# Designing a minibinder for a bacterial methyltransferase

The target is a SAM-dependent methyltransferase from Geodermatophilaceae, or possibly one domain of it. The binding site is built mostly from helices and loops, and it mixes aromatic side chains with charged ones.

Target sequence: MEDWEQRRTSFGGVAADYALLRPGYPADAVAFLLGSRPLRVLDLGAGTGLLTDVLLAAGHEVVAVDLSAPMLDQLRARLPQVSAATGGAEAIPLPDADVDAVVAGQAAHWFDPAPAAAELRRVLRPGGVVGLVWNTRDERVPWVRALGELLAAEARDHEADQGVVDRFAVELPAAVQVHDSGTVQHVTPEQVVRGIGTRSYVATMDDAGRDRFLGSVRALLATHPDTRGRDVLELPYTTRAYRLALR

Starting binder, 64 residues: MVTLTKDELIELYERNAPEELKAIGPKAFLDDLSEEFPHLISDGTITVEPDSPAYDYLKEFGLD

This is the structural model for those sequences.
């Protein structure tokens, strides 16, 4: 029991494992959303800062907001220059007209549209932009599909995301443009197993059930023609970015 | 059919999540739901049918 409990409570433990299967964002998606001119950007729902990383690399000044204090602690440790605060889209802890743009990665489907749109209008400077972006595992790749079937979950599809975007386009209001891109995570088989181990329903299993489930993930990776014998796997994602220009 | 808001889901999480999941915070729980059941989530709520996989998932967090 030492290794699970020790991993669970150690520095770089569960939060680091959680991050293992969270892809970053392509630079061309950020350029599509924001252009090339340095802006002051709110990363809303920033988590551990994967979108923040790309925004900073593009030369933007970033403010990060997220519901999870532990996730922001990880962000602050990696990116101490970034201003970070706990908050939600329905009550953004920023002054009126404080940012040029707001971006949200893997987050906007949880926002309550009417109050969130009001807060977005409040914090954005005139002519401001909202960028909503989602990554979806590419289940056209057979081992990725087999993994999804084992997880008993559907990959996120674009119709759900489009519904969120359509609602914000009405509530802001905003004109919408869309851009498709892609990214690939490079992960070891053990990183896949550890990342899956942090999923909420896996974390609620008893030790025996958890060991059996994670054993089935290991078995899939050890036997599937596209993964067996590979030290490093390529886990592809599609990225869809929606640029909402306030009217 | 049961509809839960983000706040109600956070309450289920706070009440029932294992300690290791609590170390990550409620965003991880919400992320997992949205990755596994994206079609059920709209406007800050999730809607689940009894006897569905999503309902069974939420029962692990105390949904009755």
């Amino acid at each position: 029991m030492e290794d699970w409990e020790q991993r669970r409570t150690s520095f770089g433990g569960v939060a680091a494992d959680y991050a293992l299967l969270r892809p970053g964002y392509p630079a061309d998606a950020v350029a599509f959303l924001l252009g090339s001119r340095p802006l002051r950007v709110l990363d809303l729902g920033a988590g551990t800062g994967l979108l923040t990383d790309v925004l900073l690399a593009a030369g933007h000044e970033v403010v990060a907001v997220d519901l999870s204090a532990p996730m922001l602690d990880q962000l602050r440790a990696r990116l101490p220059q970034v201003s970070a605060a706990t908050g939600g889209a329905e009550a953004i802890p920023l002054p009126d007209a404080d940012v040029d743009a707001v971006v949200a990665g893997q987050a906007a489907h949880w926002f309550d549209p009417a109050p969130a749109a009001a807060e977005l209008r409040r914090v954005l400077r005139p002519g401001g932009v909202v960028g909503l972006v989602w990554n979806t595992r590419d289940e056209r790749v057979p081992w990725v599909r087999a993994l999804g079937e084992l997880l008993a979950a559907e990959a996120r599809d674009h119709e759900a995301d489009q519904g969120v975007v359509d609602r914000f386009a009405v509530e802001l209001p905003a004109a919408v443009q869309v851009h498709d891109s892609g990214t690939v995570q490079h992960v070891t088989p053990e990183q896949v197993v550890r990342g899956i181990g942090t999923r909420s329903y896996v974390a609620t299993m008893d030790d025996a059930g958890r060991d059996r489930f994670l054993g089935s993930v290991r078995a899939l990776l050890a036997t599937h023609p596209d993964t067996r014998g590979r030290d490093v796997l390529e886990l592809p994602y599609t990225t869809r970015a929606y640029r909402l220009a306030l009217r | 059919m049961v509809t839960l808001t983000k706040d109600e889901l956070i309450e289920l999480y706070e009440r029932n999540a294992p300690e290791e999941l609590k170390a990550i915070g409620p965003k991880a729980f919400l992320d997992d739901l949205s990755e596994e059941f994206p079609h059920l989530i709209s406007d800050g709520t999730i809607t689940v049918e009894p006897d569905s996989p999503a309902y069974d998932y939420l029962k692990e967090f105390g949904l009755d």

Every structure and outcome here is computed, and none is measured. Each candidate is made from the best design so far, called the parent, and compared with it.

1. What happens with leucine in place of Ile24? This binder loop residue rests against target Val14 and Tyr18, and its backbone hydrogen-bonds to Ser68. Prediction: The modelled interaction gets stronger, and the candidate becomes the parent. Leucine keeps those contacts and also reaches target Ala15. The isomers differ in where they branch, so a better fit to this hydrophobic patch is the likely reason.

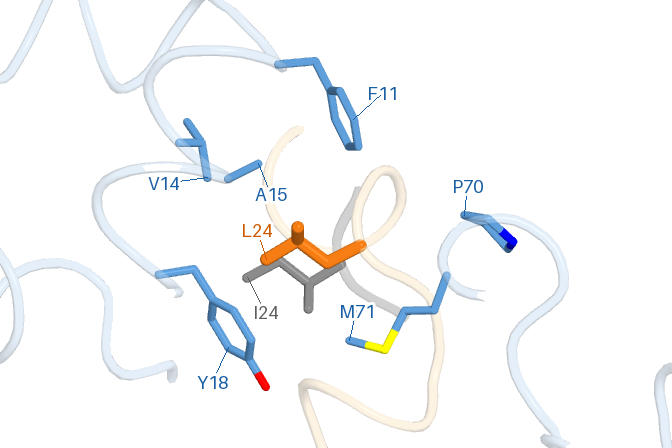
Leucine (orange) in place of binder Ile24 (gray), with target residues including Val14, Ala15 and Tyr18 in blue. Dashes in these pictures mark polar contacts in a single prediction; the description keeps to bonds found in a majority of the models.

2. What about glutamate in place of Asp43 and leucine in place of Pro53? Asp43, in a binder loop, touches target Pro113 and forms a salt bridge with Arg167. Binder Pro53, in helix 4, has no steady partner. Prediction: The modelled interaction stays about the same, and the parent is kept. Glutamate preserves the contacts and shows a backbone hydrogen bond to target His109, while leucine only grazes Ala152. Either acid seems able to serve the target's arginine.

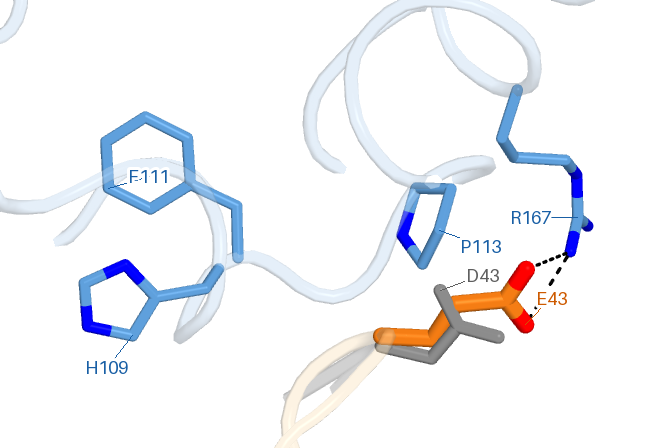
Glutamate in place of binder Asp43, with target His109, Phe111, Pro113 and Arg167.

3. How does the binder fare with methionine in place of Leu21 and glutamine in place of Glu36? Leu21, in helix 2, lies against target Ser200, and loop residue Glu36 pairs with target Arg199. Prediction: The modelled interaction gets stronger, and both changes carry forward. Methionine still meets Ser200. Glutamine trades the salt bridge for hydrogen bonding to the backbone of target Leu151 and Ala152. Binder Glu35 already pairs with Arg199, so a neighbouring acid may be dispensable, but neither change is tested alone.

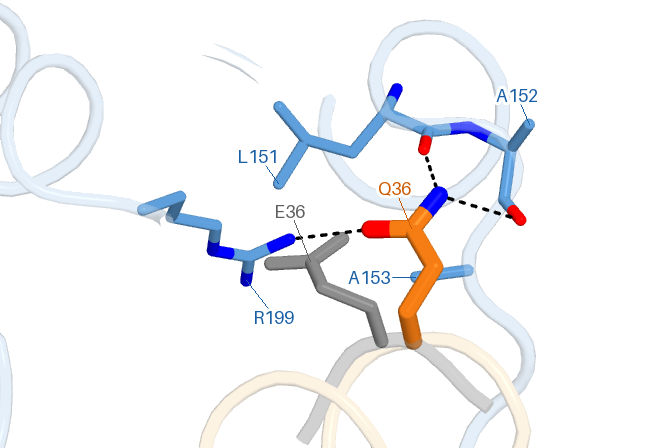
Glutamine in place of binder Glu36, with target Leu151, Ala152, Ala153 and Arg199.

4. What follows from valine in place of Glu19 and glycine in place of Leu30? Glu19, in helix 2, makes no lasting contact. Leu30, in helix 3, sits against target Trp110 and hydrogen-bonds to it through the backbone. Prediction: The modelled interaction gets much weaker, so the parent stays. Valine finds no partner, and glycine hardly reaches Trp110. Glycine removes hydrophobic surface and tends to destabilize helices, making it the likelier cause, though valine could contribute.

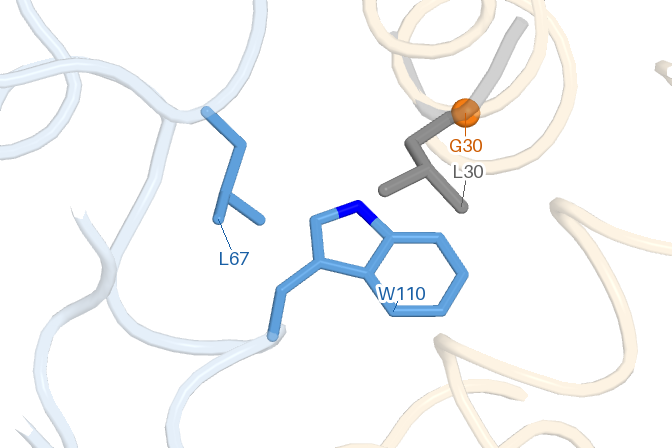
Glycine in place of binder Leu30, with target Leu67 and Trp110.

5. What comes of arginine in place of Lys27 and glycine in place of Gln36? Lys27, in helix 3, touches target Gly47, Asp66 and Met71, while binder Gln36 bonds to the target backbone at Leu151 and Ala152. Prediction: The modelled interaction gets stronger, making this the new parent. Arginine forms a salt bridge with target Asp66 and a hydrogen bond to the Gly45 backbone, and its own backbone bonds to Ser68. Glycine gives up glutamine's bonds, but neighbouring binder Phe37 now meets target Tyr201. Arginine's broad charged tip and a more flexible loop may both help.

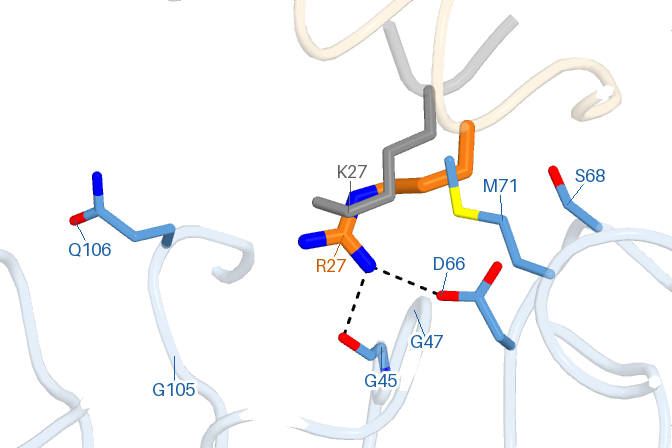
Arginine in place of binder Lys27, with target Gly45, Gly47, Asp66, Ser68 and Met71.

6. What happens with phenylalanine in place of both Leu24 and Tyr57? Leu24 covers target Val14, Ala15 and Tyr18. Binder Tyr57, in helix 4, lies along target Ser200, Ala203 and Thr204. Prediction: The modelled interaction gets weaker, and neither change is kept. Phe24 loses target Val14, and Phe57 exchanges Ala203 for Tyr201. A rigid ring may fit position 24 less well than leucine, or the tyrosine hydroxyl may matter at 57.

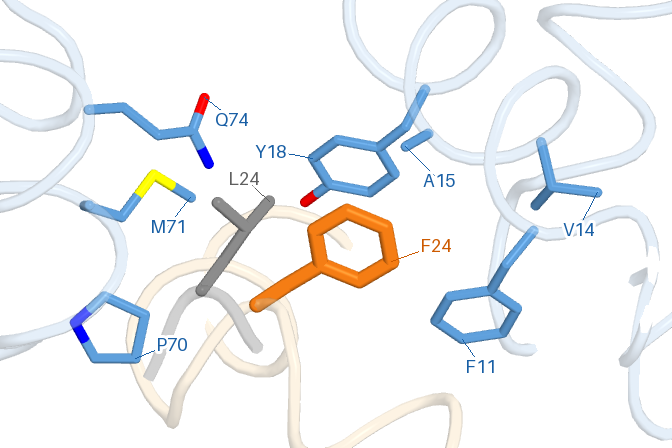
Phenylalanine in place of binder Leu24, with target Val14, Ala15, Tyr18 and Met71.

7. What about glutamine in place of Asp31 and threonine in place of Tyr57? Asp31, in helix 3, touches and hydrogen-bonds to target Tyr18. Binder Tyr57 rests on the target helix running from Ser200 to Thr204. Prediction: A much weaker modelled interaction leaves the parent standing. Glutamine loses the hydrogen bond, and threonine merely brushes target Tyr201. Separate parts of the interface appear to loosen together, and the cost cannot be divided between them.

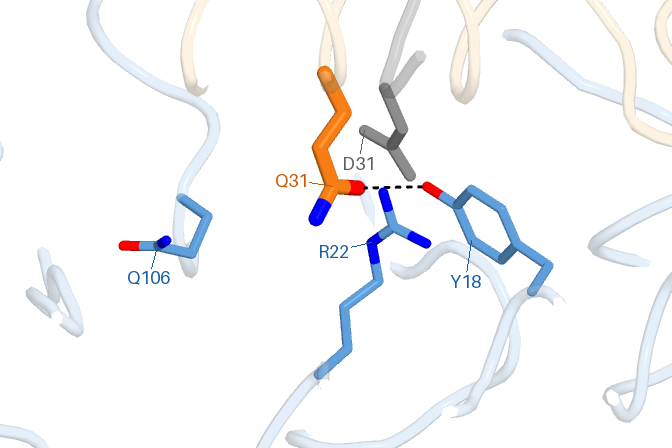
Glutamine in place of binder Asp31, with target Tyr18, Arg22 and Gln106.

8. What does threonine in place of Ile41 do? This binder loop residue nestles against target His109 and Trp110. Prediction: The modelled interaction gets weaker, so isoleucine stays. Threonine still meets Trp110 but loses His109, and binder Pro38 loses contact with target Glu154. Threonine branches as isoleucine does but is smaller and polar, which suggests that these rings favor a larger hydrophobic neighbour.

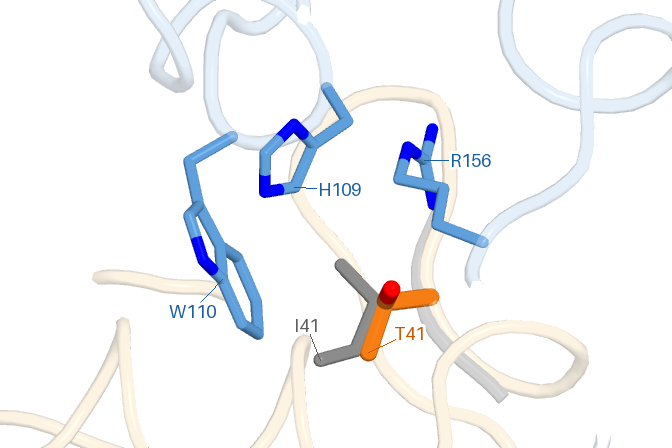
Threonine in place of binder Ile41, with target His109, Trp110 and Arg156.

9. How does serine in place of Ala28 fare? The alanine, in helix 3, sits against target Tyr18. Prediction: The modelled interaction is essentially unchanged, and the parent is retained. Serine touches the same ring without forming a hydrogen bond to the target. Either small side chain seems to fit.

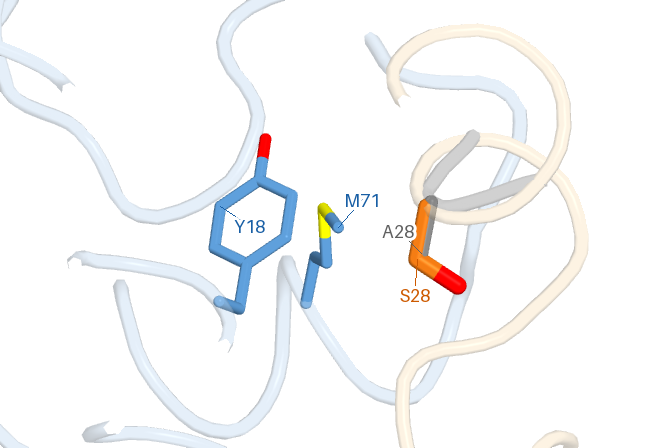
Serine in place of binder Ala28, with target Tyr18 and Met71.

10. What follows from leucine in place of Pro26 and histidine in place of Arg27? Both lie in helix 3, where proline touches target Leu67 and Ser68, and arginine bonds to Gly45, Asp66 and Ser68. Prediction: The modelled interaction gets much weaker, and both changes are dropped. Leucine retains only Leu67. Histidine hydrogen-bonds to Asp66, but the salt bridge and the bonds to Gly45 and Ser68 disappear. Shorter and usually neutral, it is probably a poor substitute for arginine, though losing proline may also hurt.

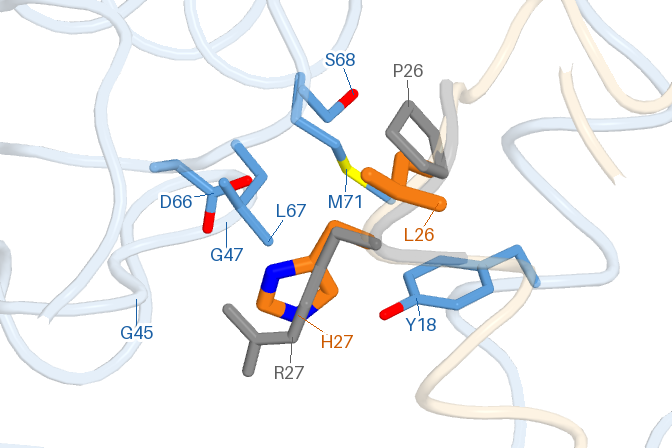
Leucine in place of binder Pro26 and histidine in place of Arg27, with target Asp66, Leu67, Ser68 and Met71.

11. What about aspartate in place of Glu35 and leucine in place of Phe37? Glu35, in helix 3, forms salt bridges with target Arg22 and Arg199. In the following loop, Phe37 leans on target Ser200 and Tyr201. Prediction: The parent stays, because the modelled interaction gets weaker. Aspartate pairs only with Arg199, and leucine just skims target Ala153. Shorter reach and the missing aromatic ring are both plausible causes.

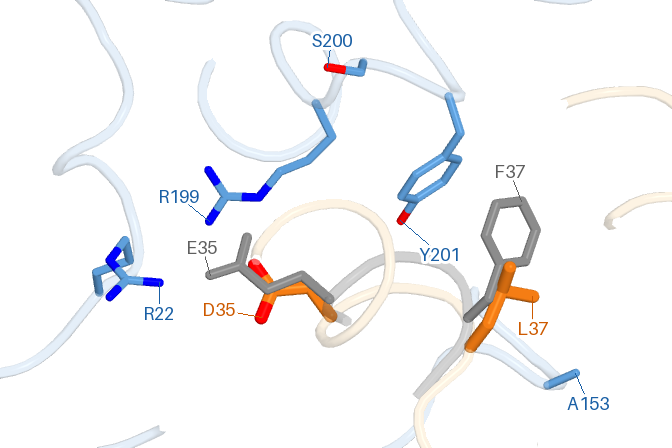
Aspartate in place of binder Glu35 and leucine in place of Phe37, with target Arg22, Arg199, Ser200 and Tyr201.

12. What does leucine in place of Pro53 do by itself? In this parent, the helix 4 proline makes only glancing contact with target Thr204. Prediction: The modelled interaction holds about level, and proline is kept. Leucine lightly brushes target Tyr201 and Thr204. As in candidate 2, the position seems too peripheral to matter much.

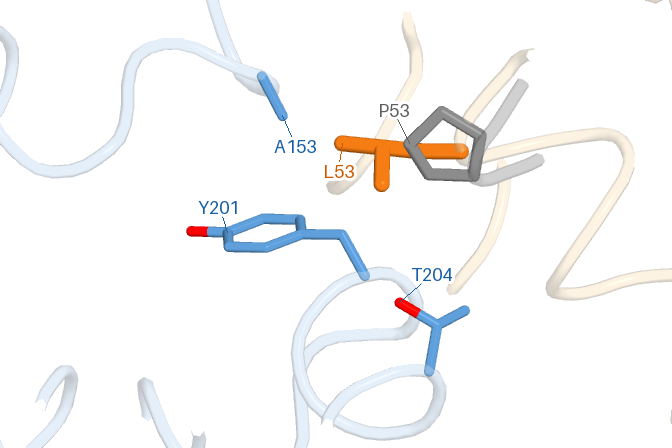
Leucine in place of binder Pro53, with target Ala153, Tyr201 and Thr204.

13. What happens with methionine in place of Glu60? This helix 4 glutamate has no consistent target contact. Prediction: The modelled interaction is about as strong as before, so the parent remains. Methionine reaches target Trp4, Arg7 and Ala203, while binder Leu24 loses its hold on target Val14 and Ser68. The gains and losses may cancel.

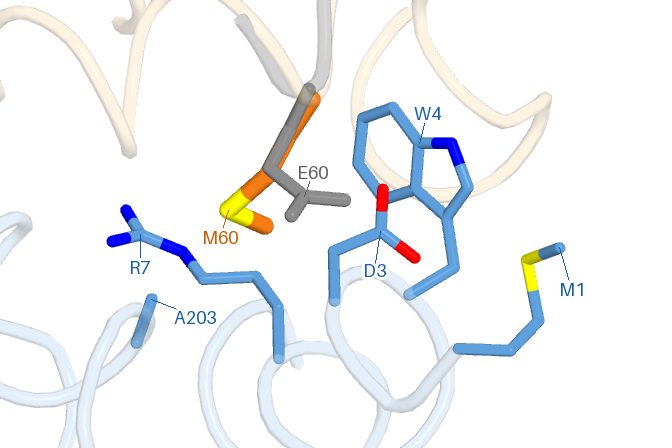
Methionine in place of binder Glu60, with target Trp4, Arg7 and Ala203.

14. What comes of leucine in place of Ser34 and methionine in place of Thr45? Ser34, in helix 3, touches and hydrogen-bonds to target His109. Binder Thr45, in strand 2, grazes target Trp110. Prediction: The modelled interaction gets much weaker, and the candidate is set aside. Leucine touches target His109 and Arg156 without the hydrogen bond, and methionine stays marginal. Binder Ile41 and Asp43 also lose contacts with His109, so bulk at position 34 may disturb the whole cluster, although that change is not isolated.

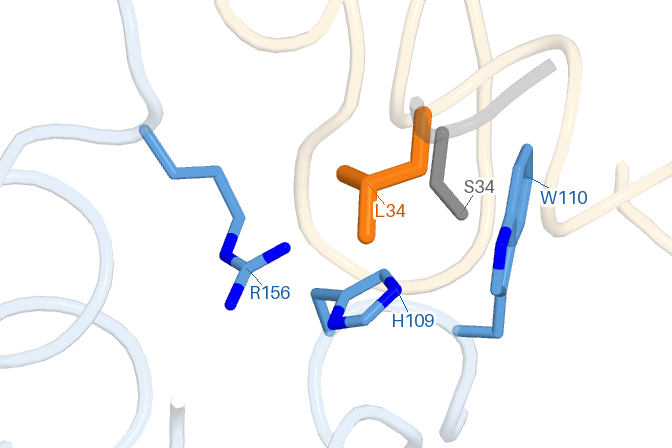
Leucine in place of binder Ser34, with target His109, Trp110 and Arg156.

15. How does the binder fare with phenylalanine in place of Tyr57 and glycine in place of Glu60? Within helix 4, the tyrosine meets target Ser200, Ala203 and Thr204, and the glutamate has no regular partner. Prediction: The modelled interaction gets weaker, and the parent is kept. Phenylalanine settles on target Ser200 and Tyr201, binder Phe37 loses Tyr201, and glycine scarcely reaches the target. The echo of candidate 6 suggests a preference for tyrosine, but glycine may also loosen the helix.

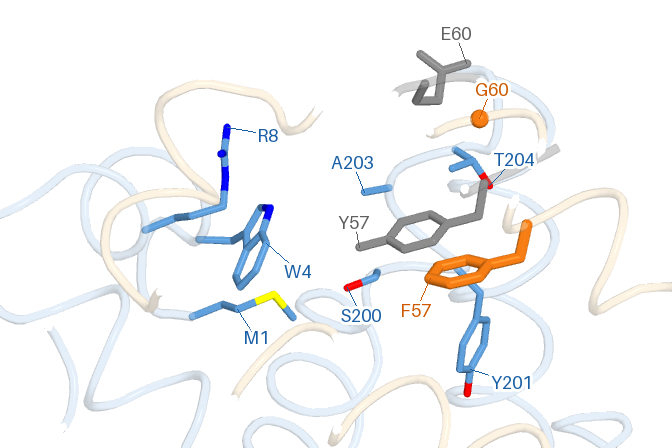
Phenylalanine in place of binder Tyr57 and glycine in place of Glu60, with target Ser200, Tyr201, Ala203 and Thr204.

16. What about tryptophan in place of Glu60 and methionine in place of Phe61? Neither helix 4 residue steadily contacts the target in the parent. Prediction: The modelled interaction shows little difference, and neither change carries forward. Tryptophan lies against target Trp4, Arg7 and Phe11, with a backbone hydrogen bond to Arg7, while methionine skims Trp4. Binder Leu24 loses target Val14, and binder Asp43 loses its bond to target His109. As in candidate 13, gains here may be offset elsewhere.

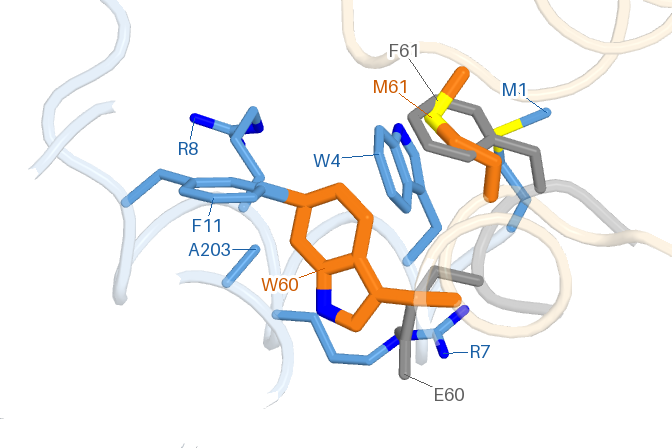
Tryptophan in place of binder Glu60 and methionine in place of Phe61, with target Trp4, Arg7 and Phe11.

17. What follows from methionine in place of Pro26 and phenylalanine in place of Leu30? In helix 3, the proline meets target Leu67 and Ser68, and the leucine rests on Trp110. Prediction: The modelled interaction gets much weaker, leaving the parent in place. Methionine makes only faint contact, and phenylalanine touches Trp110 without leucine's backbone hydrogen bond. Binder Lys6, Leu24 and Arg27 lose contacts too, suggesting that the larger side chains upset how the helix sits.

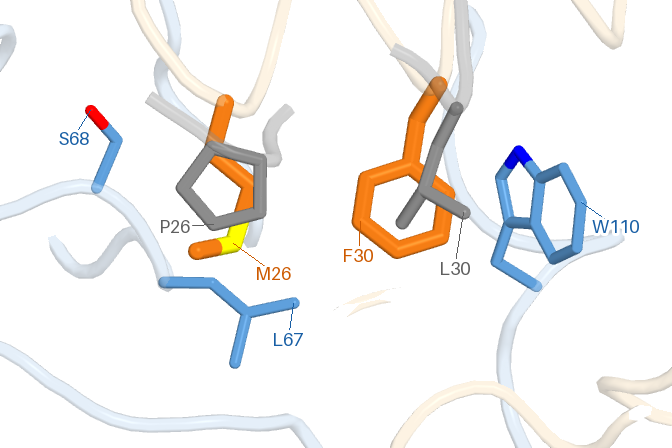
Methionine in place of binder Pro26 and phenylalanine in place of Leu30, with target Leu67, Ser68 and Trp110.

The best design overall is candidate 5, with methionine in place of Leu21, leucine in place of Ile24, arginine in place of Lys27 and glycine in place of Glu36. Its modelled interaction is much stronger than the starting binder's, and its interface is predicted with confidence.

Final sequence: MVTLTKDELIELYERNAPEEMKALGPRAFLDDLSEGFPHLISDGTITVEPDSPAYDYLKEFGLD

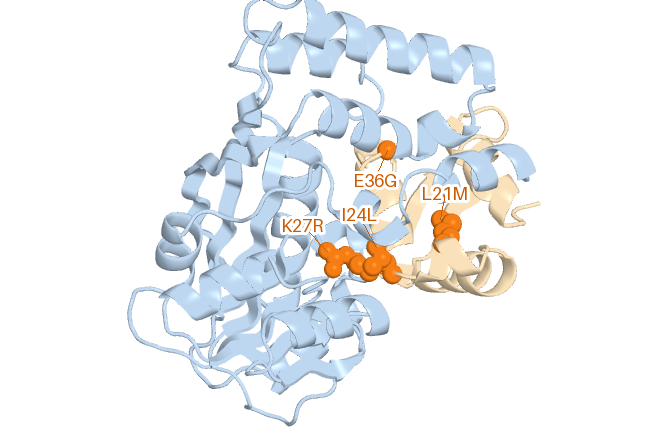
The final complex, with the target in pale blue, the binder in pale orange and side chains that differ from the start as orange spheres.

What does this target want from a binder? The predictions favor an interface carried by helix 3 and its flanking loops. On the polar side, they favor arginine at 27 for target Asp66, aspartate at 31 for Tyr18 and a small hydrogen-bonding serine at 34 for His109. Binder Asp32 and Glu35 supply negative charge for target Arg22, with Glu35 also reaching Arg199. Position 36 does not appear to need an acid.

For hydrophobic contacts, the predictions favor leucine at 24 over isoleucine, proline at 26 and a small residue at 28. Binder Leu30 and Ile41 gather around target Trp110 with support from binder Lys6, Leu9 and Leu33. Binder Phe37 and Tyr57 provide aromatic cover for the target helix around Ser200.

The predictions argue against extra bulk at 24, 26, 30 or 34, glutamine at 31, and smaller side chains at 27, 30, 35, 37, 41 or 57. Apart from position 41, those warnings come from paired changes and are less certain individually. Larger hydrophobic residues at 53 or 60 bring no clear predicted gain, so preserving the central fit appears to matter more than extending the edge.